Biochemist: The target is a bacterial plasmid stabilization protein: MNYAARWQLVVDRDVHKTLQRFPKKDADRILSAIAEMATNPYSGDVSKMRGEREVWRRRVGPYRIFYEVLLPQRTVHIFRLVRRTSTTY

The starting antibody Fv, numbered sequentially along its heavy (H:) and light (L:) chains, is: VH: QVQLVQSGAEVKKPGASVKVSCKAFGYDDYDLDIHWVRQAPGQGLEWVGWINLLFNQINYAQKFQGRVTMTRDTSISTAYMELSRLRSDDTAVYYCARQESRYFTLDIWGQGTMVTVSS VL: DIQMTQSPSSVSASVGDRVTIACRASESISKWFNWYQQRPGKAPQLLIYAISKLESGVPSRFSGSGSGTDFTLTINSLQPEDFATYYCQQNYGPPYTFGGGTKLEIK

The two are predicted to dock like this:
């Protein structure tokens, strides 16, 4: 039993709804990428976004996962998920 | 609308275990993040732990580490909290509460389950 | 762990009064601060979240304010249903600690 996960993962309700609309294979890939953030929120194909907070973007195929790293709280908050267009991050 | 319904009151002897259930109505599995909070008679609220449904993450308050187990059965929309090696100071009402994902608040609470530990 | 200190522990007041309840966090918790109301024999209910945002169905006589470490719940023109115990809580990070509570009693 693993009581010591490094990072608590919190997925916004809107991201949950968006995942439900994607093909199951794609949703599983996205969830696997999010699960990796529990051990290292900076792993994978990631970029830091400009702004007042620690906001990051992770690429997963045509998808972009936007998340906030709440460092003192040891929490990763996944607040946006989009399918890439030619102008989308 | 989400509603949480808990199992009934329990009377236990010191050294026993108790398992409290929390059944959720009106939600899907992706929305169920459950906290357990207890309240001893005449006292305040004490956070016991949390289970994240989506990633099966568990976080227990240090005080309960090694004695508490939080589980779930998604087929019946039910979360469980089991507390072992009960002591008289475990006598409390045990609440389950849902964390909503936008502000991380405990916006929906079960009715509570009284657990009495006595000789 | 982040300690949440409420004051006062109890208040006696009359219908129509204005009451304030204070809560102090042992370290800065930003906006991750909530108030809960617990009526006798009932489960707690979310009252205010993110310092000052009222939960759906909460009357406008309730308000929250504060920043950083110091937070206040204000009830204007008390009603009979407001006599309850009030708990602050930080949801900045686990363990998600509550204040000790403030019992509001009818005078």
């Amino acid at each position: 039993m693993n009581y010591a996960a490094r990072w608590q993962l919190v997925v916004d309700r809107d991201v949950h709804k968006t995942l439900q609309r994607f093909p199951k294979k794609d949703a599983d890939r996205i969830l696997s990428a999010i699960a990796e953030m529990a051990t290292n929120p900076y792993s994978g194909d990631v970029s830091k976004m400009r702004g007042e907070r620690e906001v990051w973007r992770r690429r997963v195929g045509p998808y972009r996962i936007f998340y906030e790293v709440l460092l003192p709280q040891r929490t990763v908050h996944i607040f946006r998920l989009v399918r890439r267009t030619s102008t989308t991050y | 609308q989400v509603q949480l319904v808990q199992s009934g009151a329990e009377v236990k002897k010191p050294g026993a275990s108790v398992k409290v259930s929390c059944k959720a109505f009106g939600y899907d599995d992706y929305d169920l993040d459950i906290h357990w909070v207890r309240q001893a008679p005449g006292q305040g609220l004490e956070w016991v732990g949390w289970i994240n449904l989506l990633f099966n993450q568990i976080n227990y308050a240090q005080k309960f580490q090694g004695r508490v187990t939080m589980t779930r059965d998604t087929s019946i929309s039910t979360a469980y909290m089991e507390l072992s090696r009960l002591r008289s100071d475990d006598t409390a009402v045990y609440y389950c509460a849902r964390q909503e994902s936008r502000y991380f608040t405990l916006d929906i609470w079960g009715q509570g389950t009284m657990v009495t530990v006595s000789s | 762990d982040i300690q949440m200190t409420q004051s006062p522990s109890s208040v006696s007041a009359s219908v129509g009064d204005r009451v304030t309840i204070a809560c102090r966090a042992s370290e800065s918790i930003s906006k991750w601060f909530n108030w809960y109301q617990q009526r006798p024999g009932k489960a707690p209910q979310l009252l205010i979240y993110a310092i000052s945002k009222l939960e759906s169905g909460v009357p406008s006589r309730f308000s929250g304010s504060g920043s950083g470490t110091d937070f206040t719940l204000t009830i204007n023109s008390l009603q009979p249903e407001d006599f309850a115990t009030y708990y602050c809580q930080q949801n900045y990070g686990p363990p998600y600690t509550f204040g000790g509570g403030t019992k509001l009693e009818i005078k």

Structural biologist: All the structures and outcomes here are computed predictions, so real binding may differ.

Biochemist: What does H:Ile58Thr in CDR-H2 do?

Structural biologist: It is predicted to stabilize the complex, and this variant becomes the reference. Isoleucine has no lasting target contact, while threonine grazes the target's Arg6. Nearby, H:Asn59 gains a hydrogen bond to target Gln8, though H:Gln57 stops packing against target Leu9, so the benefit may be indirect.

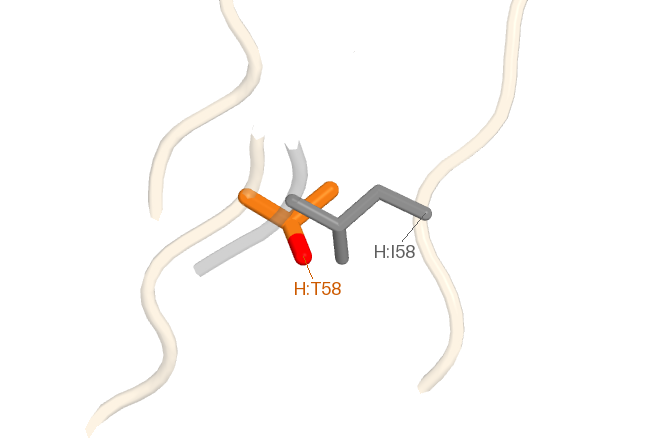
H:Ile58Thr, with no target residue near enough to draw; close-ups show old side chains in gray, new ones in orange and target residues in blue. Each close-up shows one of several predicted models, with close polar atoms joined by dashes; a bond that most other predictions lack is treated as absent in the text.

Biochemist: And H:Gln99Asn in CDR-H3?

Structural biologist: That variant is predicted to bind worse. Glutamine just reaches target Val10, and the shorter asparagine apparently cannot. H:Asn59 also loses its hydrogen bond.

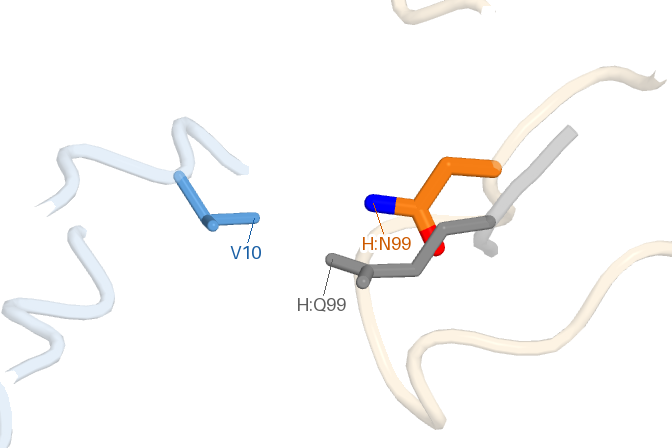
H:Gln99Asn beside target Val10.

Biochemist: What about H:Leu32Asp in CDR-H1 with L:Pro94Ser in CDR-L3?

Structural biologist: The pair is computed to be unfavorable. Aspartate trades leucine's packing against target Val11 and His16 for a salt bridge to Arg13, while serine loses proline's faint contact with target Gln8 and Gln73. H:Arg102 also loses a salt bridge to target Asp14. Lost nonpolar packing may contribute, but neither mutation is isolated.

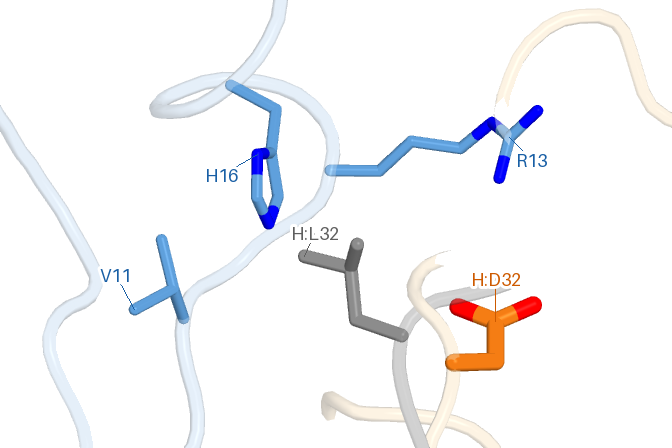
H:Leu32Asp with target Val11, Arg13 and His16.

Biochemist: How do H:Asp31Thr in CDR-H1 and L:Gly93Arg in CDR-L3 fare?

Structural biologist: Together they are predicted to stabilize the complex, and both enter the reference. Aspartate only brushes target Arg13, whereas threonine rests against His16, perhaps helped by its methyl group. Arginine skims target Pro72 as well as Gln73, which glycine already grazes. Either mutation could be responsible.

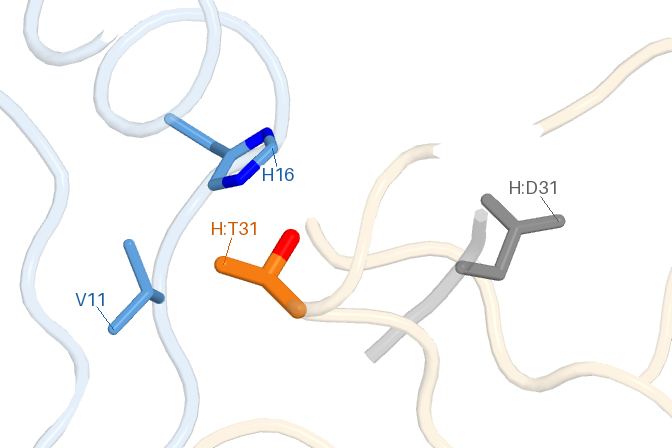
H:Asp31Thr near target Val11 and His16, with the old binder overlaid on the new pose.

Biochemist: What happens with H:Asp29Phe in CDR-H1?

Structural biologist: It is predicted to destabilize the complex. Neither side chain holds a target contact, so direct interactions don't explain this. Elsewhere, H:Phe55 loses its packing against target Val11, while H:Asp28 gains a hydrogen bond to target Gln20.

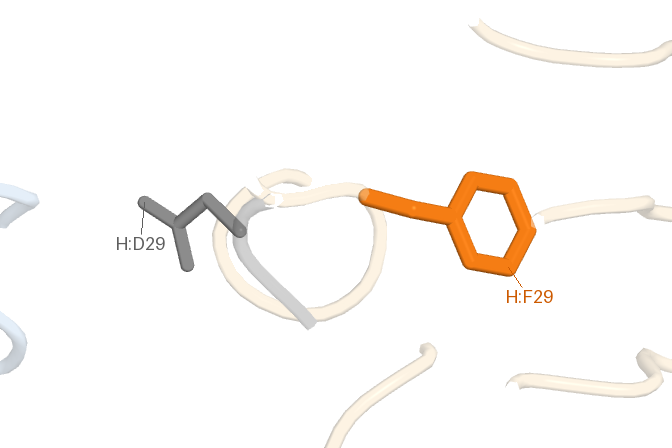
H:Asp29Phe, with the old binder overlaid on the new pose and no target residue near enough to draw.

Biochemist: And H:Gln99Met in CDR-H3 with L:Pro94Asn in CDR-L3?

Structural biologist: This variant is predicted to bind better and becomes the reference. Methionine packs against target Val10, which glutamine only grazes, and a flexible nonpolar chain plausibly suits that valine. Asparagine gives up proline's faint contacts. H:Trp50 now also meets Val10, and H:Gln57 replaces H:Asn59 in hydrogen bonding to target Gln8. The credit belongs to the pair.

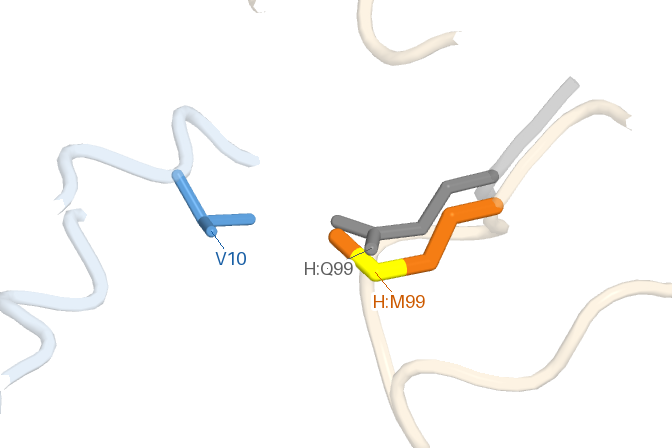
H:Gln99Met beside target Val10.

Biochemist: What of H:Leu32Phe in CDR-H1 with L:Asn94His in CDR-L3?

Structural biologist: The combination is computed to be unfavorable. Phenylalanine lies against target Arg13 instead of leucine's partner, His16. The new histidine packs against and hydrogen bonds to target Gln8, but H:Gln57 loses its own bond there, and H:Trp50 leaves Val10. The new contacts may displace more useful ones.

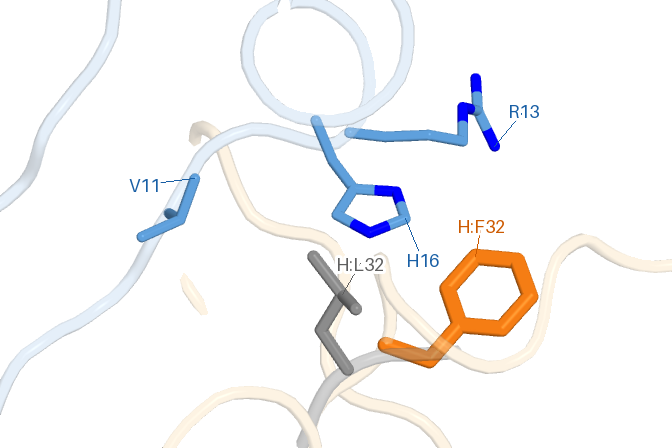
H:Leu32Phe with target Val11, Arg13 and His16.

Biochemist: How does H:Trp50Gln in CDR-H2 compare with the reference?

Structural biologist: It is predicted to bind worse. Tryptophan covers target Gln8 and Val10, whereas glutamine only hydrogen bonds to Gln8. L:Asn94 gains a bond to Gln8 too, as H:Gln57 loses one. Polar contacts seem a poor substitute for the broad ring.

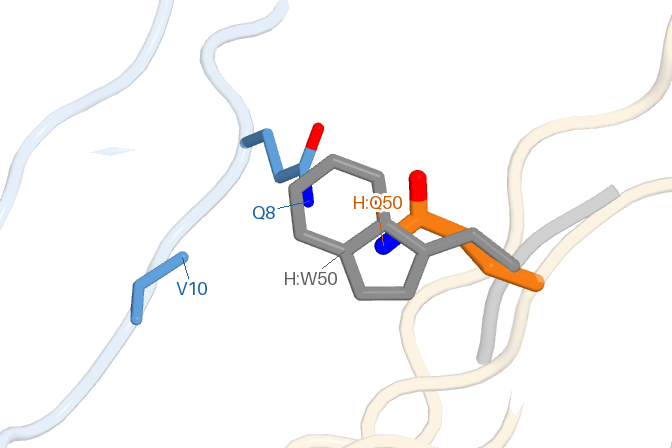
H:Trp50Gln with target Gln8 and Val10.

Biochemist: And H:Asp28Ser in CDR-H1 with H:Gln57Ser in CDR-H2?

Structural biologist: Those mutations are predicted to destabilize the complex. The first removes a salt bridge to target Arg13. The second keeps a hydrogen bond to target Gln8, but loses the packing there and the bonds to the backbone of Trp7 and Leu9, probably because serine is too short. Either could account for the result.

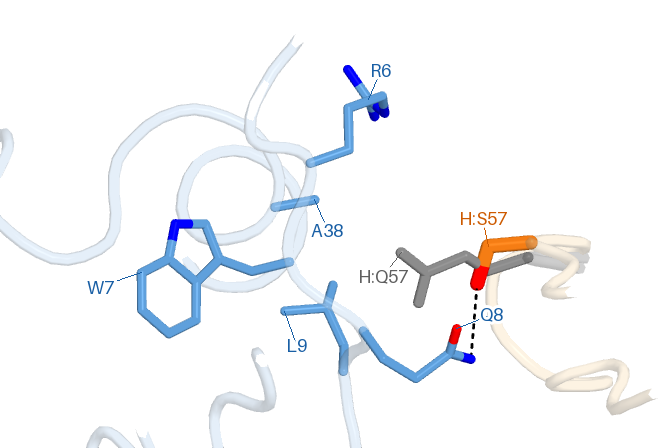
H:Gln57Ser with target Arg6, Trp7, Gln8, Leu9 and Ala38.

Biochemist: What does H:Leu32His do alone?

Structural biologist: It is computed to be unfavorable. Like phenylalanine, histidine settles against target Arg13 instead of His16, and here H:Phe55 also loses contact with target Val11. Leucine's branched, nonpolar shape may fit better beside this helix.

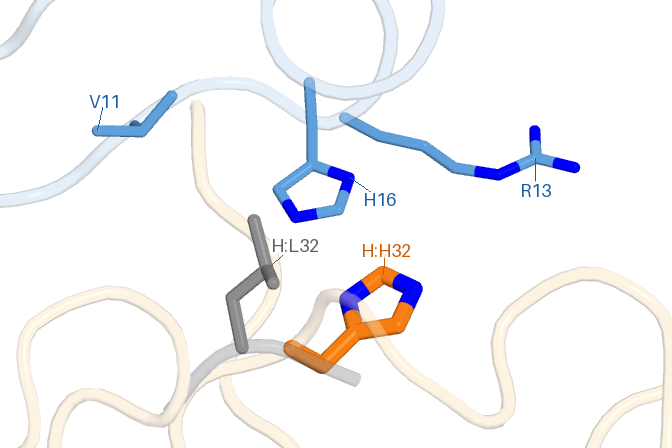
H:Leu32His with target Val11, Arg13 and His16.

Biochemist: And H:Tyr30Leu, in the same loop?

Structural biologist: Predicted binding is about the same, so the reference stays. Tyrosine lies against target Arg13 and Lys17, and leucine against His16. One patch of helix contact apparently substitutes for the other.

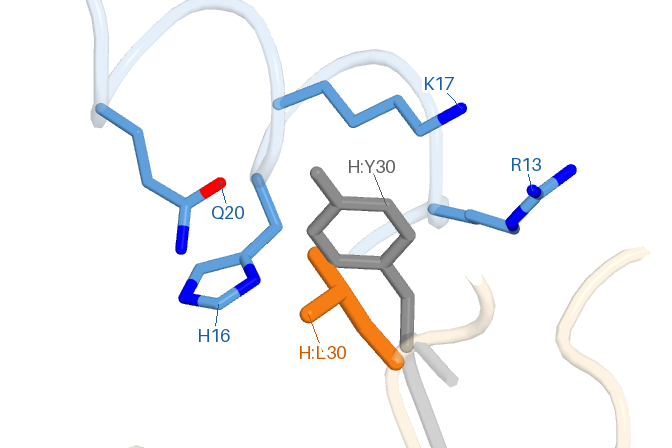
H:Tyr30Leu with target Arg13, His16, Lys17 and Gln20.

Biochemist: What about H:Leu54Asn in CDR-H2 with H:Phe104Leu in CDR-H3?

Structural biologist: That variant is predicted to bind worse. H:Leu54 nestles against target Val11, His16 and Leu31, while polar asparagine merely brushes His16. H:Phe104 spans target Val10, Leu70, Thr75 and His77, while leucine keeps only Val10. Both mutations shed packing, a likely cause, though their effects can't be separated.

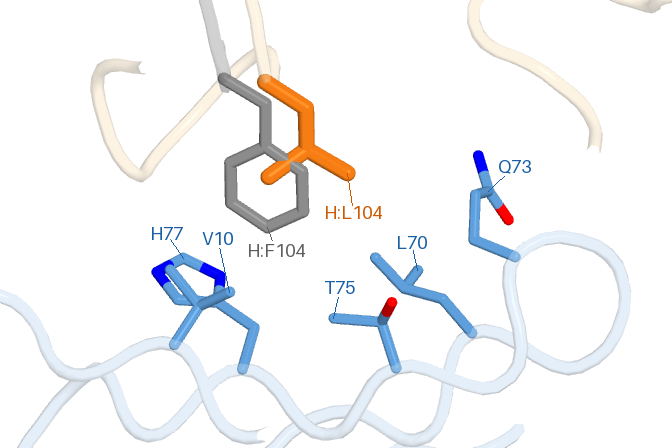
H:Phe104Leu with target Val10, Leu70, Gln73, Thr75 and His77.

Biochemist: How do H:Asp28Gly and H:Leu32Arg, both in CDR-H1, turn out?

Structural biologist: They are predicted to destabilize the complex. Glycine forfeits the salt bridge to target Arg13, while arginine retains leucine's contact with target His16. Removing a negative charge and adding a positive one may be costly near Arg13.

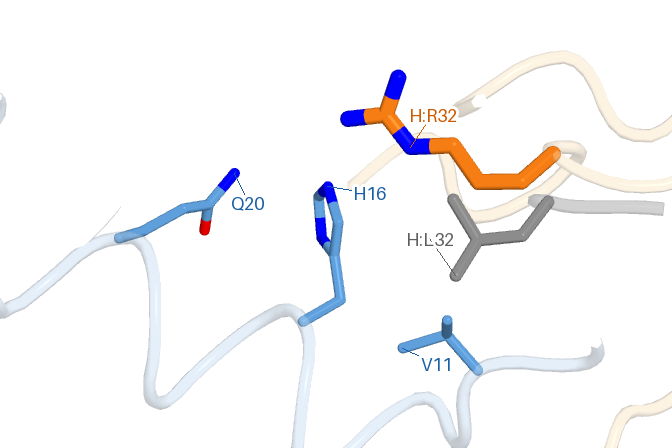
H:Leu32Arg with target Val11, His16 and Gln20.

Biochemist: And H:Asn52Ser in CDR-H2 with L:Asn94Thr in CDR-L3?

Structural biologist: The pair is computed to be roughly neutral and isn't kept. Serine loses asparagine's hydrogen bond to the backbone of target Leu9 and only grazes Gln8. Neither residue at L:94 makes a lasting target contact. That backbone bond appears dispensable, at least in this pairing.

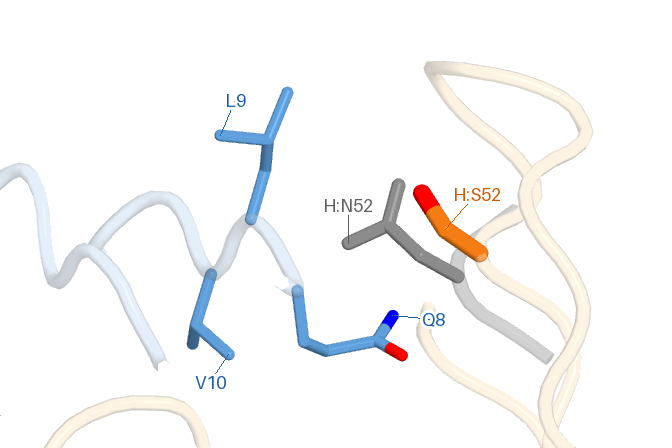
H:Asn52Ser with target Gln8, Leu9 and Val10.

Biochemist: What do H:Leu54Trp in CDR-H2 and H:Phe104Tyr in CDR-H3 do?

Structural biologist: Together they are computed to be unfavorable. Both keep the old packing partners, with tryptophan adding target Leu19 and tyrosine a hydrogen bond to target His77. However, H:Ser101 loses its bond to the backbone of target Arg13. The extra bulk may disturb the fit, but the contacts don't clearly explain the outcome.

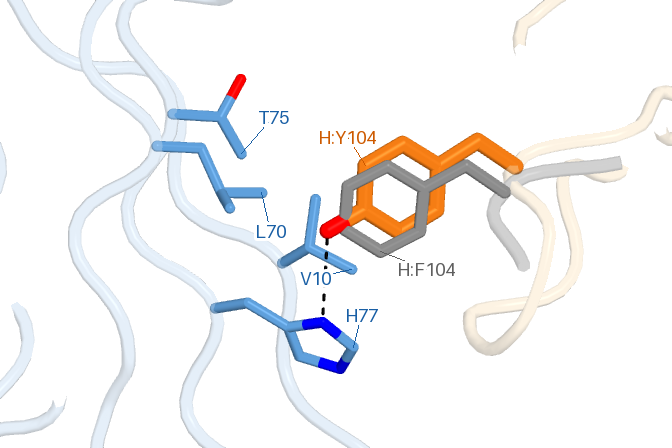
H:Phe104Tyr with target Val10, Leu70, Thr75 and His77.

Biochemist: Which design comes out best overall?

Structural biologist: The one carrying H:Asp31Thr, H:Ile58Thr, H:Gln99Met, L:Gly93Arg and L:Pro94Asn. It is predicted to bind far better than the start, with a confidently modelled interface: VH: QVQLVQSGAEVKKPGASVKVSCKAFGYDDYTLDIHWVRQAPGQGLEWVGWINLLFNQTNYAQKFQGRVTMTRDTSISTAYMELSRLRSDDTAVYYCARMESRYFTLDIWGQGTMVTVSS VL: DIQMTQSPSSVSASVGDRVTIACRASESISKWFNWYQQRPGKAPQLLIYAISKLESGVPSRFSGSGSGTDFTLTINSLQPEDFATYYCQQNYRNPYTFGGGTKLEIK

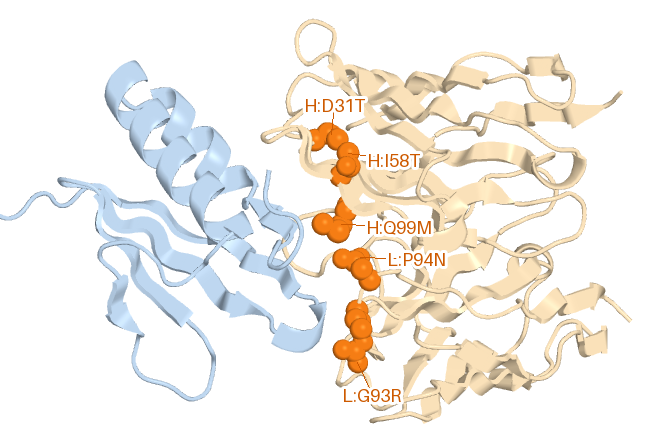
The final complex, with the target in pale blue, the binder in pale orange and side chains that differ from the start as orange spheres.

Biochemist: So what does this target want from a binder?

Structural biologist: The predictions favor nonpolar packing over its strands and neighboring helices, mostly from the heavy chain. Aromatic H:Trp50 and H:Phe104 join H:Met99 around target Val10, while H:Leu54 and H:Phe55 cover target Val11 and Leu31. H:Leu32 meets target His16, and the rings of L:Trp32 and L:Tyr92 rest on target Leu70 and Pro72, respectively.

Around that packing, they favor polar groups with suitable reach and charge. H:Gln57 bonds to the backbone of target Trp7 and Leu9, acidic H:Asp28 pairs with target Arg13, and small H:Ser101 bonds to target Asp12, Arg13 and His77. Threonine is preferred to isoleucine at H:58, whose backbone bonds to target Arg6 in the final design.

H:30 and H:52 appear more tolerant. The predictions argue against glutamine at H:50, asparagine at H:99, phenylalanine at H:29, and rings or charges at H:32. They also discourage shortening H:Asp28 or H:Gln57 and replacing H:Leu54 or H:Phe104, although those warnings, like most at H:32, rest on paired mutations.